The target is a bacterial S-adenosylmethionine decarboxylase proenzyme, the precursor of an enzyme of polyamine synthesis. The site is a mostly helical surface, and the binder is a nanobody with three binding loops, CDR1 to CDR3.

Target sequence: MSFAGTHLLIDLSGAENLDDLPAIETALKEAALAGGATILNSDLHHFEPNGGVSGVVILAESHITIHTWPEKGFAALDVFMCGECDPYKSIPVLKRAFKPTAIQVSESRRGLQV

Starting nanobody: QVQLQESGGGLVQAGGSLRLSCTYSGQISRIFAMGWFRQAPGKERETVATIIRYSGDTQYADAVKGRFTISRDNAKDTVYLEMNSLKPEDTAVYYCASGEYSGGKIVPVNWGQGTQVTVSS

Structure prediction before any mutation:
Amino acid sequence: MSFAGTHLLIDLSGAENLDDLPAIETALKEAALAGGATILNSDLHHFEPNGGVSGVVILAESHITIHTWPEKGFAALDVFMCGECDPYKSIPVLKRAFKPTAIQVSESRRGLQV
Amino acid sequence: QVQLQESGGGLVQAGGSLRLSCTYSGQISRIFAMGWFRQAPGKERETVATIIRYSGDTQYADAVKGRFTISRDNAKDTVYLEMNSLKPEDTAVYYCASGEYSGGKIVPVNWGQGTQVTVSS
């Protein structure tokens, strides 16, 4: 059965490095490469000090997004990849970069009916 | 800026071993990979070994495969080069460098001052 892509929703709890925009961008780019994706561009916004980061890394195979709450130690990500990419390979990178004490992953297979 | 400091070089007999260390500090958030490079007198600087920051994936020059091992200790912000079975042709100044992801590739951006390794026959 074919489908368009695999979409992971990833919650990181007890996480670190959630207000450091350059570190977050670096981690997302490495996560994308670990999944076998091709990076096209990125756009991340750092809210005022201690306000967190929201952003996207655009891939030929779709995207990775993030929103962080440094005051909560919480980050919400999605990793969406199509083709021969494997978004699950991004998870070890994210764990090493953000050092969460807990992680929750939900998967959706997008485009089953196309 | 990233500051890099190498140590551990010296004089060693052929067949011997050395461990080089490189501590890094400063604005390390953009570091994507760390690497060891070397430059012998009259030759161009060449890549010896690289290690990707989070995945830990390594690459080695053909001339050092099986003899050298790159590793890192993130708690100490230090990257190492274990050099075994040293040969006179390994004689060079060894440089630590930090790399950033740019233009679809990892590009060296910051360099240490270098540490001399001399292998006598």
């Amino acid at each position: 059965m074919s489908f368009a892509g695999t979409h992971l929703l990833i919650d990181l709890s007890g996480a670190e490095n959630l207000d450091d925009l350059p570190a977050i961008e670096t981690a997302l780019k490495e996560a994308a490469l670990a999944g076998g994706a091709t990076i096209l561009n990125s756009d991340l916004h750092h809210f005022e000090p201690n306000g967190g980061v929201s952003g996207v890394v655009i891939l030929a195979e779709s995207h990775i997004t993030i929103h962080t709450w440094p005051e909560k130690g919480f980050a919400a990500l999605d990793v969406f990849m199509c083709g021969e990419c494997d978004p699950y390979k991004s998870i070890p990178v994210l764990k090493r970069a953000f050092k969460p004490t807990a992680i929750q992953v939900s998967e959706s297979r997008r485009g089953l009916q196309v | 800026q990233v500051q890099l400091q190498e140590s551990g070089g010296g004089l060693v007999q052929a067949g011997g071993s050395l461990r080089l260390s490189c501590t890094y500090s400063g604005q390390i958030s953009r570091i994507f990979a760390m690497g060891w490079f070397r430059q012998a007198p009259g030759k161009e600087r060449e890549t010896v070994a690289t290690i990707i920051r989070y995945s830990g994936d390594t690459q080695y020059a053909d001339a050092v495969k099986g003899r050298f091992t790159i590793s890192r200790d993130n708690a100490k912000d230090t990257v190492y080069l274990e050099m075994n079975s040293l040969k006179p042709e390994d004689t060079a100044v060894y440089y630590c460098a930090s790399g950033e992801y740019s233009g679809g590739k990892i590009v060296p951006v910051n360099w240490g001052q270098g540490t001399q390794v001399t292998v006598s026959s």

The site comprises target residues Pro22, Ala23, Thr26, Ala27, Lys29, Glu30, Leu33, Val93, Arg96 and Ala97 in helices, and Ile39 in a loop. Numbering runs sequentially along each chain, not by an antibody scheme. All structures and outcomes here are computed predictions, and no binding has been measured. Every swap is in the nanobody, and each variant is compared with the parent sequence, the best design so far.

## Variant 1

What happens on changing serine 29 to isoleucine in CDR1? Predicted binding is far weaker. The serine hydrogen-bonds to target Asp20, rests against Pro22 and Ala23, and makes a backbone hydrogen bond to Thr26. With isoleucine no reliable binding arrangement emerges, perhaps because its branched side chain needs too much room.

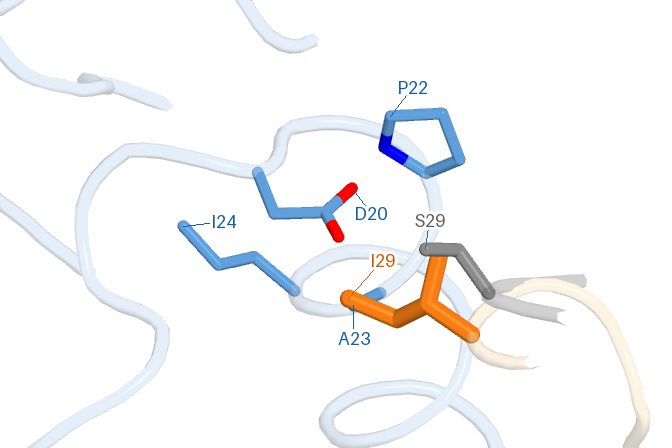
Serine 29 to isoleucine, overlaid on the parent's pose near Asp20, Pro22 and Ala23, with the old side chain gray, the new one orange and target residues blue. Each close-up shows one of several predicted models, with close polar atoms joined by dashes; a bond that most other predictions lack is treated as absent in the text.

## Variant 2

How does phenylalanine 32 to aspartate fare in CDR1? The swap is predicted to be strongly deleterious. The ring lies against target Lys29, Glu30 and Leu33, whereas the variant cannot be placed with confidence. Aspartate probably fails to replace that nonpolar surface, and its charge may repel Glu30.

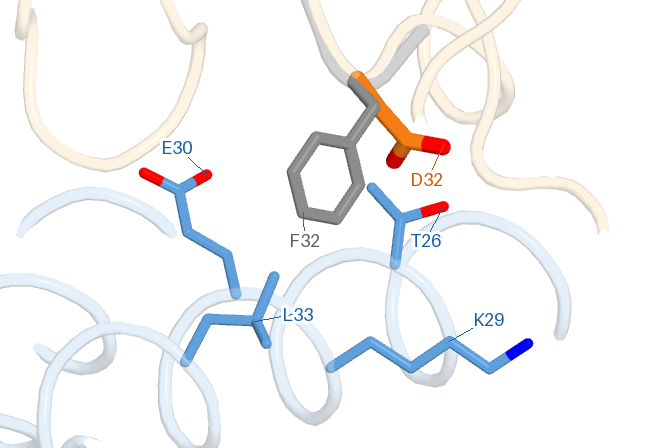
Phenylalanine 32 to aspartate, overlaid on the parent's pose near target Lys29, Glu30 and Leu33.

## Variant 3

What about arginine 30 to threonine in CDR1, with isoleucine 52 to leucine and serine 55 to phenylalanine in CDR2? Predicted binding weakens sharply, and the pose becomes uncertain. In the parent sequence, Arg30 touches target Pro22, Ile52 touches target Glu30, and Ser55 hydrogen-bonds with target Glu30 and Arg96. Replacing the serine hydroxyl with a bulky ring is a plausible cause, though the swaps are not separated.

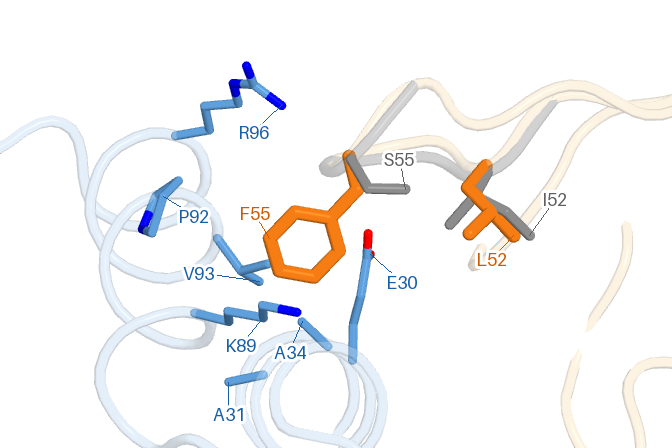
Serine 55 to phenylalanine and isoleucine 52 to leucine, overlaid on the parent's pose near target Glu30, Val93 and Arg96.

## Variant 4

What follows from serine 29 to glycine, isoleucine 52 to leucine and, in CDR3, glycine 104 to asparagine? The combination is predicted to be beneficial and becomes the parent sequence. Gly29 gives up the serine's contacts with target Asp20, Pro22 and Ala23 but keeps the backbone bond to Thr26. Leu52 still meets Glu30, Asn104 grazes Ile39, and the binder's Tyr54 gains contact with Thr26. Glycine may let CDR1 settle more comfortably, but this variant alone cannot assign credit.

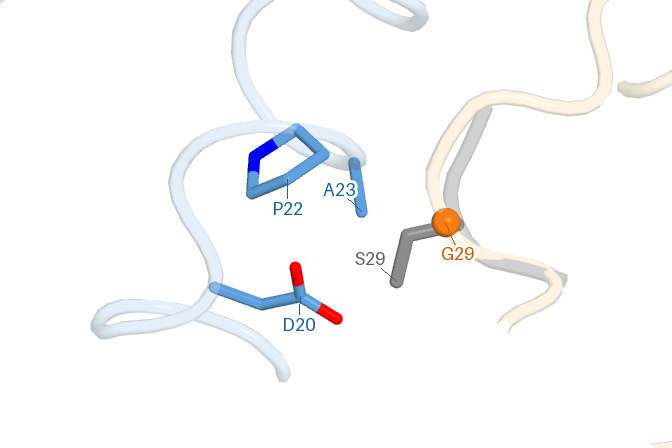
Serine 29 to glycine beside target Asp20, Pro22 and Ala23.

## Variant 5

What is the effect of arginine 30 to tyrosine, phenylalanine 32 to asparagine and, in CDR2, tyrosine 54 to arginine? Predicted binding is much weaker, with no dependable pose. The binder's Arg30 only brushes the target, but Phe32 covers one helix and Tyr54 reaches across two, touching Thr26, Ala27, Glu30, Val93, Arg96 and Ala97. Losing both rings from these positions probably removes much of the packing.

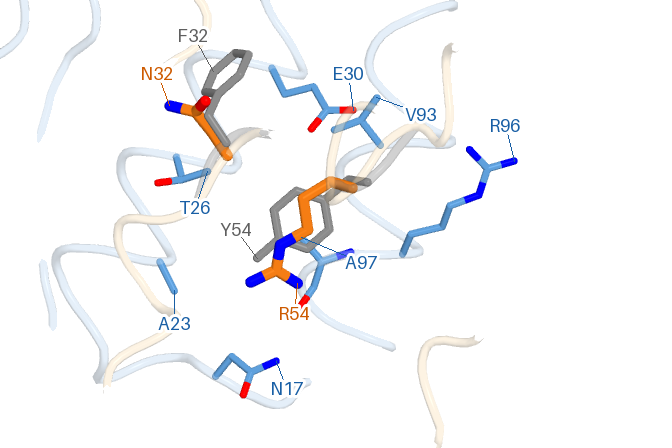
Tyrosine 54 to arginine and phenylalanine 32 to asparagine, overlaid on the parent's pose near target Thr26, Glu30 and Arg96.

## Variant 6

How do arginine 30 to threonine, phenylalanine 32 to arginine and tyrosine 54 to serine compare with the parent sequence? They are predicted to be highly deleterious, again leaving the placement unresolved. Arginine at 32 could in principle pair with target Glu30, but it might also repel Lys29, while serine is too short to span the helices as Tyr54 does. The individual costs remain unknown.

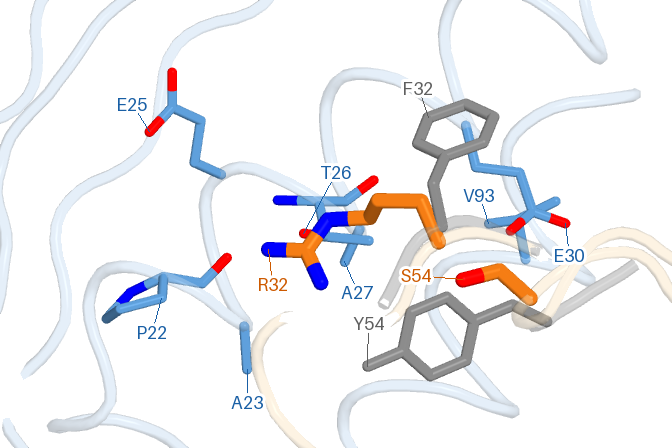
Tyrosine 54 to serine and phenylalanine 32 to arginine, overlaid on the parent's pose near target Thr26, Ala27 and Glu30.

## Variant 7

What does serine 102 to isoleucine do in CDR3? Predicted binding is stronger, and the swap is carried forward. Neither residue touches the target consistently, so contacts do not explain the gain. An effect on the loop's shape is one possibility.

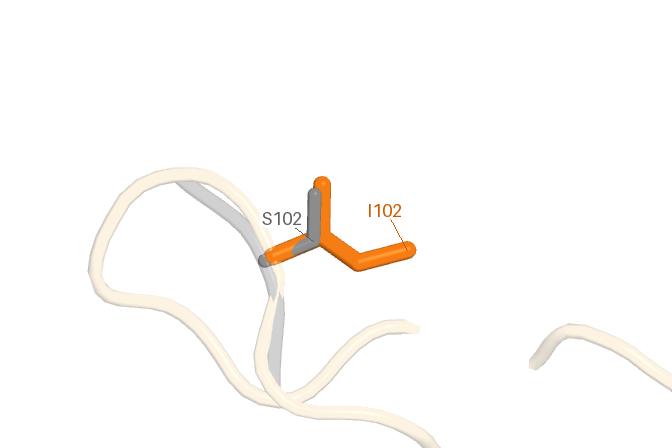
Serine 102 to isoleucine, with no target residue near enough to draw.

## Variant 8

What comes of tyrosine 101 to aspartate in CDR3? The swap is predicted to be deleterious. Aspartate forms a salt bridge with target Lys29 but abandons the tyrosine's packing against Leu33 and Ile39. Elsewhere, the binder's Gly29, Arg30 and Arg53 gain contacts, while Leu52 loses its packing and Ser55 a hydrogen bond with target Glu30. The new charge pair apparently does not repay the lost hydrophobic cover and these shifts.

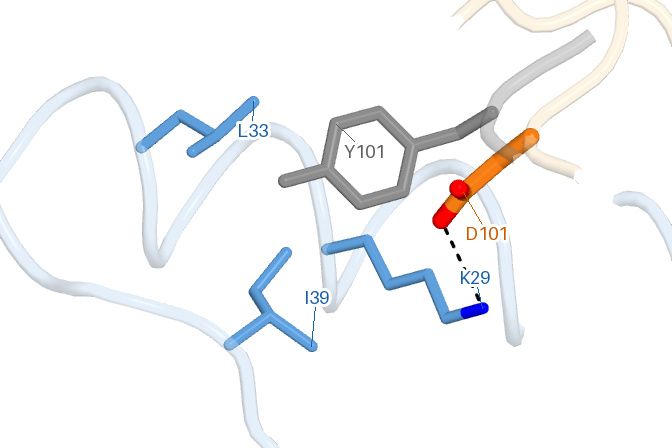
Tyrosine 101 to aspartate beside target Lys29, Leu33 and Ile39.

## Variant 9

How does the design respond to isoleucine 28 to threonine in CDR1 and glycine 99 to methionine in CDR3? The pair is predicted to be beneficial and enters the parent sequence. Neither position has a lasting target contact before or after, although Tyr54 now packs against Val93, a contact that comes and goes between designs. The benefit may be indirect and cannot be assigned to either swap.

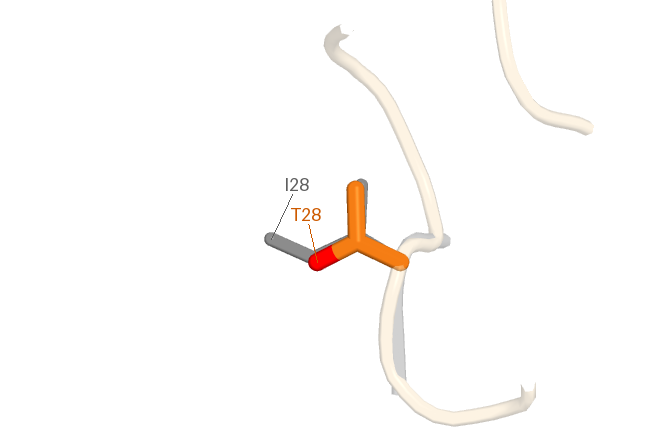
Isoleucine 28 to threonine, with no target residue within drawing range.

## Variant 10

What if leucine 52 to isoleucine and asparagine 104 to glycine restore two starting residues? The result is predicted to be about neutral, and the parent sequence stays. Isoleucine meets target Glu30 as leucine does, and glycine loses only a faint touch on Ile39. This suggests that Gly29 supplied the gain in variant 4, although the background has since changed.

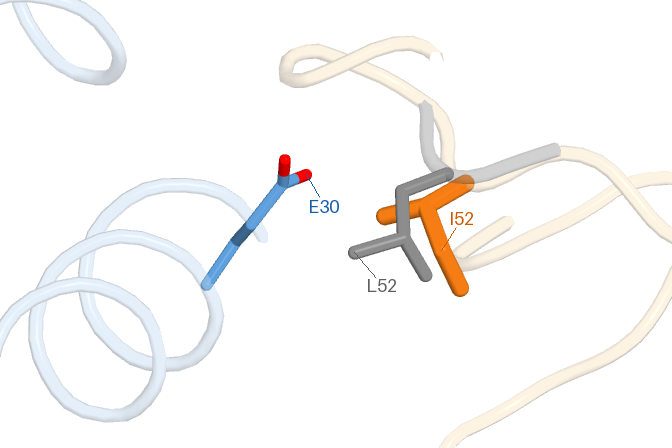
Leucine 52 to isoleucine beside target Glu30.

## Variant 11

And asparagine 104 to leucine? Predicted binding is weaker. Both side chains merely skim target Ile39, so the more hydrophobic residue adds no real packing. The contacts leave the loss unexplained.

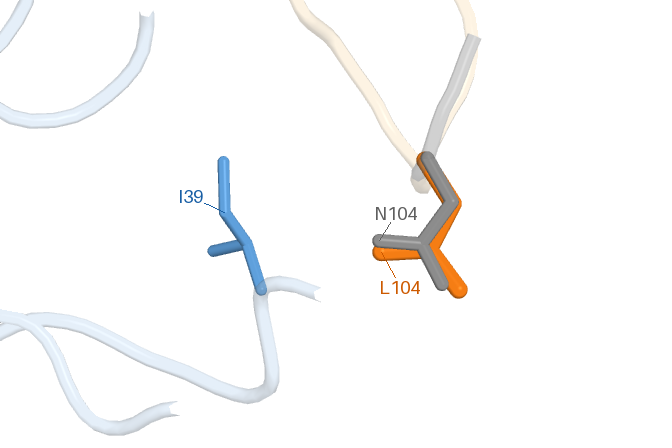
Asparagine 104 to leucine beside target Ile39.

## Variant 12

Where does tyrosine 54 to histidine leave the design? This swap is predicted to be deleterious. Histidine keeps contact with target Ala27, Glu30 and Ala97 and the backbone hydrogen bond to Glu30, but no longer packs against Val93 or Arg96. It adds a backbone bond to Arg96, and the binder's Phe32 picks up Thr26. Even so, the smaller, more polar ring seems to fill the space between the helices less well.

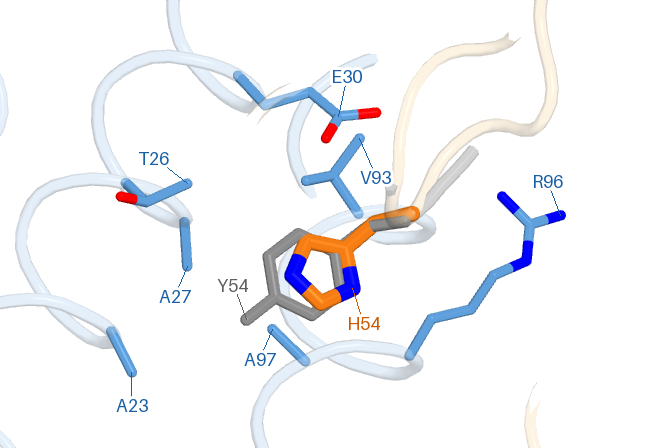
Tyrosine 54 to histidine among target Ala27, Glu30, Val93, Arg96 and Ala97.

## Variant 13

What results from tyrosine 54 to lysine with serine 55 to tyrosine? Predicted binding is far weaker, and no convincing complex forms. Lysine replaces a broad ring with a flexible chain whose charge may repel target Arg96. Tyrosine at 55 probably crowds the spot where serine bonds with Glu30 and Arg96. Either could be responsible.

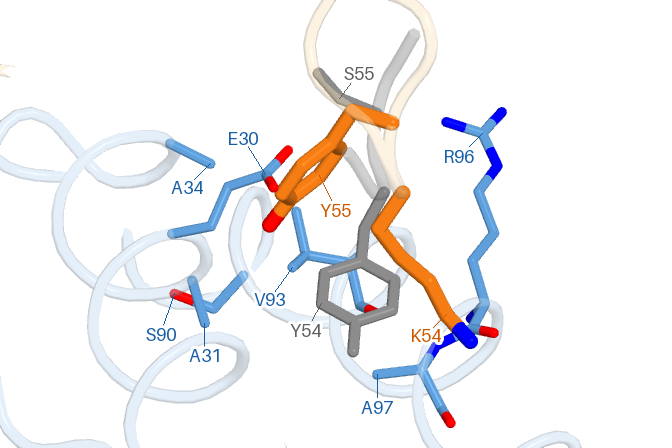
Tyrosine 54 to lysine and serine 55 to tyrosine, overlaid on the parent's pose near target Glu30, Val93 and Arg96.

## Variant 14

How do glycine 29 to serine, arginine 53 to lysine in CDR2, and methionine 99 to glycine perform? Together they are predicted to be deleterious. Ser29 recovers its contacts with target Asp20, Pro22 and Ala23, and the binder's Arg30 packs against Pro22 again. Lys53 retains the arginine's light touch on Glu30 but not Thr26, and position 99 still makes no steady contact. The cause is not isolated, but added contacts evidently need not improve a design.

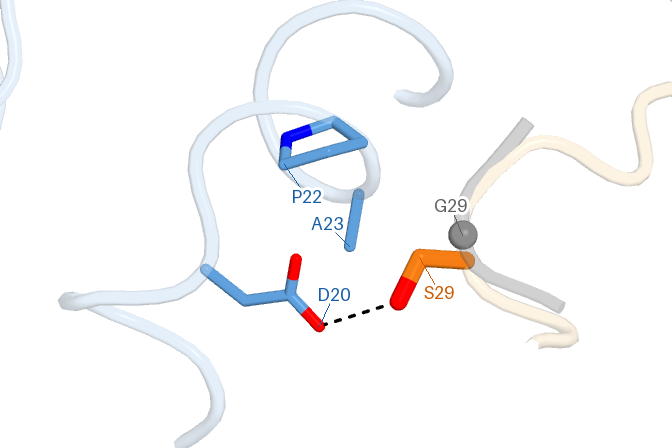
Glycine 29 to serine beside target Asp20, Pro22 and Ala23.

## Variant 15

What happens with glycine 29 to tyrosine, tyrosine 54 to arginine and serine 55 to tryptophan? The set is predicted to be severely deleterious, with no trustworthy pose. Large rings replace the small residues that hydrogen-bond with target Thr26, Glu30 and Arg96, while the ring spanning the helices is removed. Crowding and lost packing may both contribute.

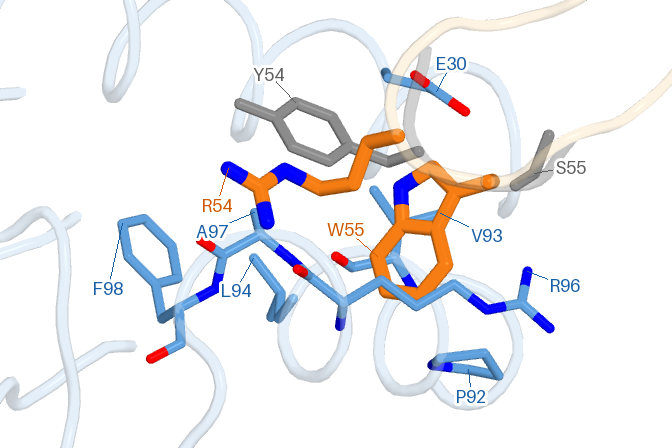
Tyrosine 54 to arginine and serine 55 to tryptophan, overlaid on the parent's pose near target Glu30, Val93 and Arg96.

## Variant 16

What does glycine 29 to leucine do by itself? Predicted binding is much weaker. Leucine touches target Asp20, but the backbone bond to Thr26 disappears, and the binder's Tyr54 loses Val93. As with isoleucine, bulk here seems to prevent a close approach to the helix.

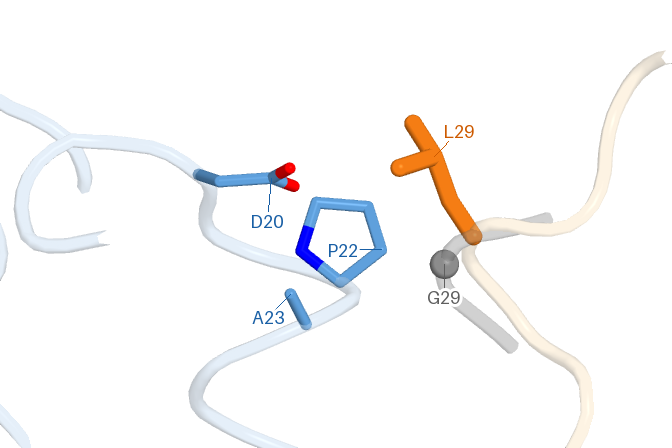
Glycine 29 to leucine beside target Asp20, Pro22 and Ala23.

## What the target asks of a binder

The best design is variant 9, which differs from the start by Thr28, Gly29, Leu52, Met99, Ile102 and Asn104. Its interface is modelled with confidence, and its predicted binding is far stronger than that of the starting nanobody.

Final sequence: QVQLQESGGGLVQAGGSLRLSCTYSGQTGRIFAMGWFRQAPGKERETVATILRYSGDTQYADAVKGRFTISRDNAKDTVYLEMNSLKPEDTAVYYCASMEYIGNKIVPVNWGQGTQVTVSS

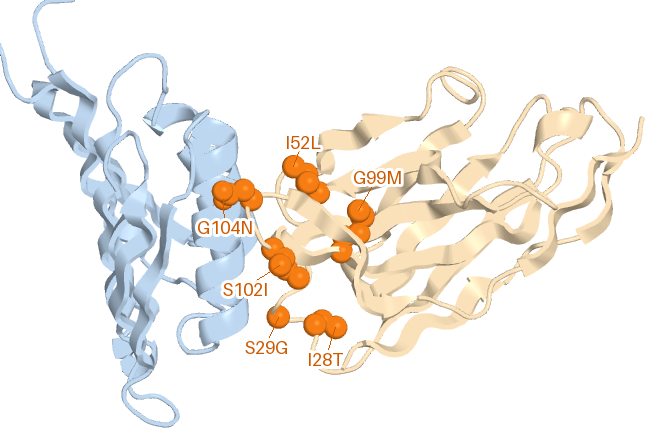
The final complex, with the target pale blue, the nanobody pale orange and side chains that differ from the start as orange spheres.

The predictions favor keeping three aromatic residues on the binder: Phe32 against target Lys29, Glu30 and Leu33; Tyr54 across Ala27, Glu30, Val93, Arg96 and Ala97; and Tyr101 over Leu33 and Ile39. They favor a very small residue at binder position 29, preferably glycine, preserving the backbone bond to Thr26. Ser55 supplies hydrogen bonds to Glu30 and Arg96, and either leucine or isoleucine appears to suit position 52. Ile102 and the pair Thr28 and Met99 help without steady target contact.

The predictions argue against bulk at 29, aspartate at 32 or 101, histidine at 54 and leucine at 104. Large rings at 55 and charged residues at 54 also fare badly, though they appear only alongside other swaps. Although the site carries several charges, it is predicted to reward aromatic packing, flanked by small residues that make hydrogen bonds.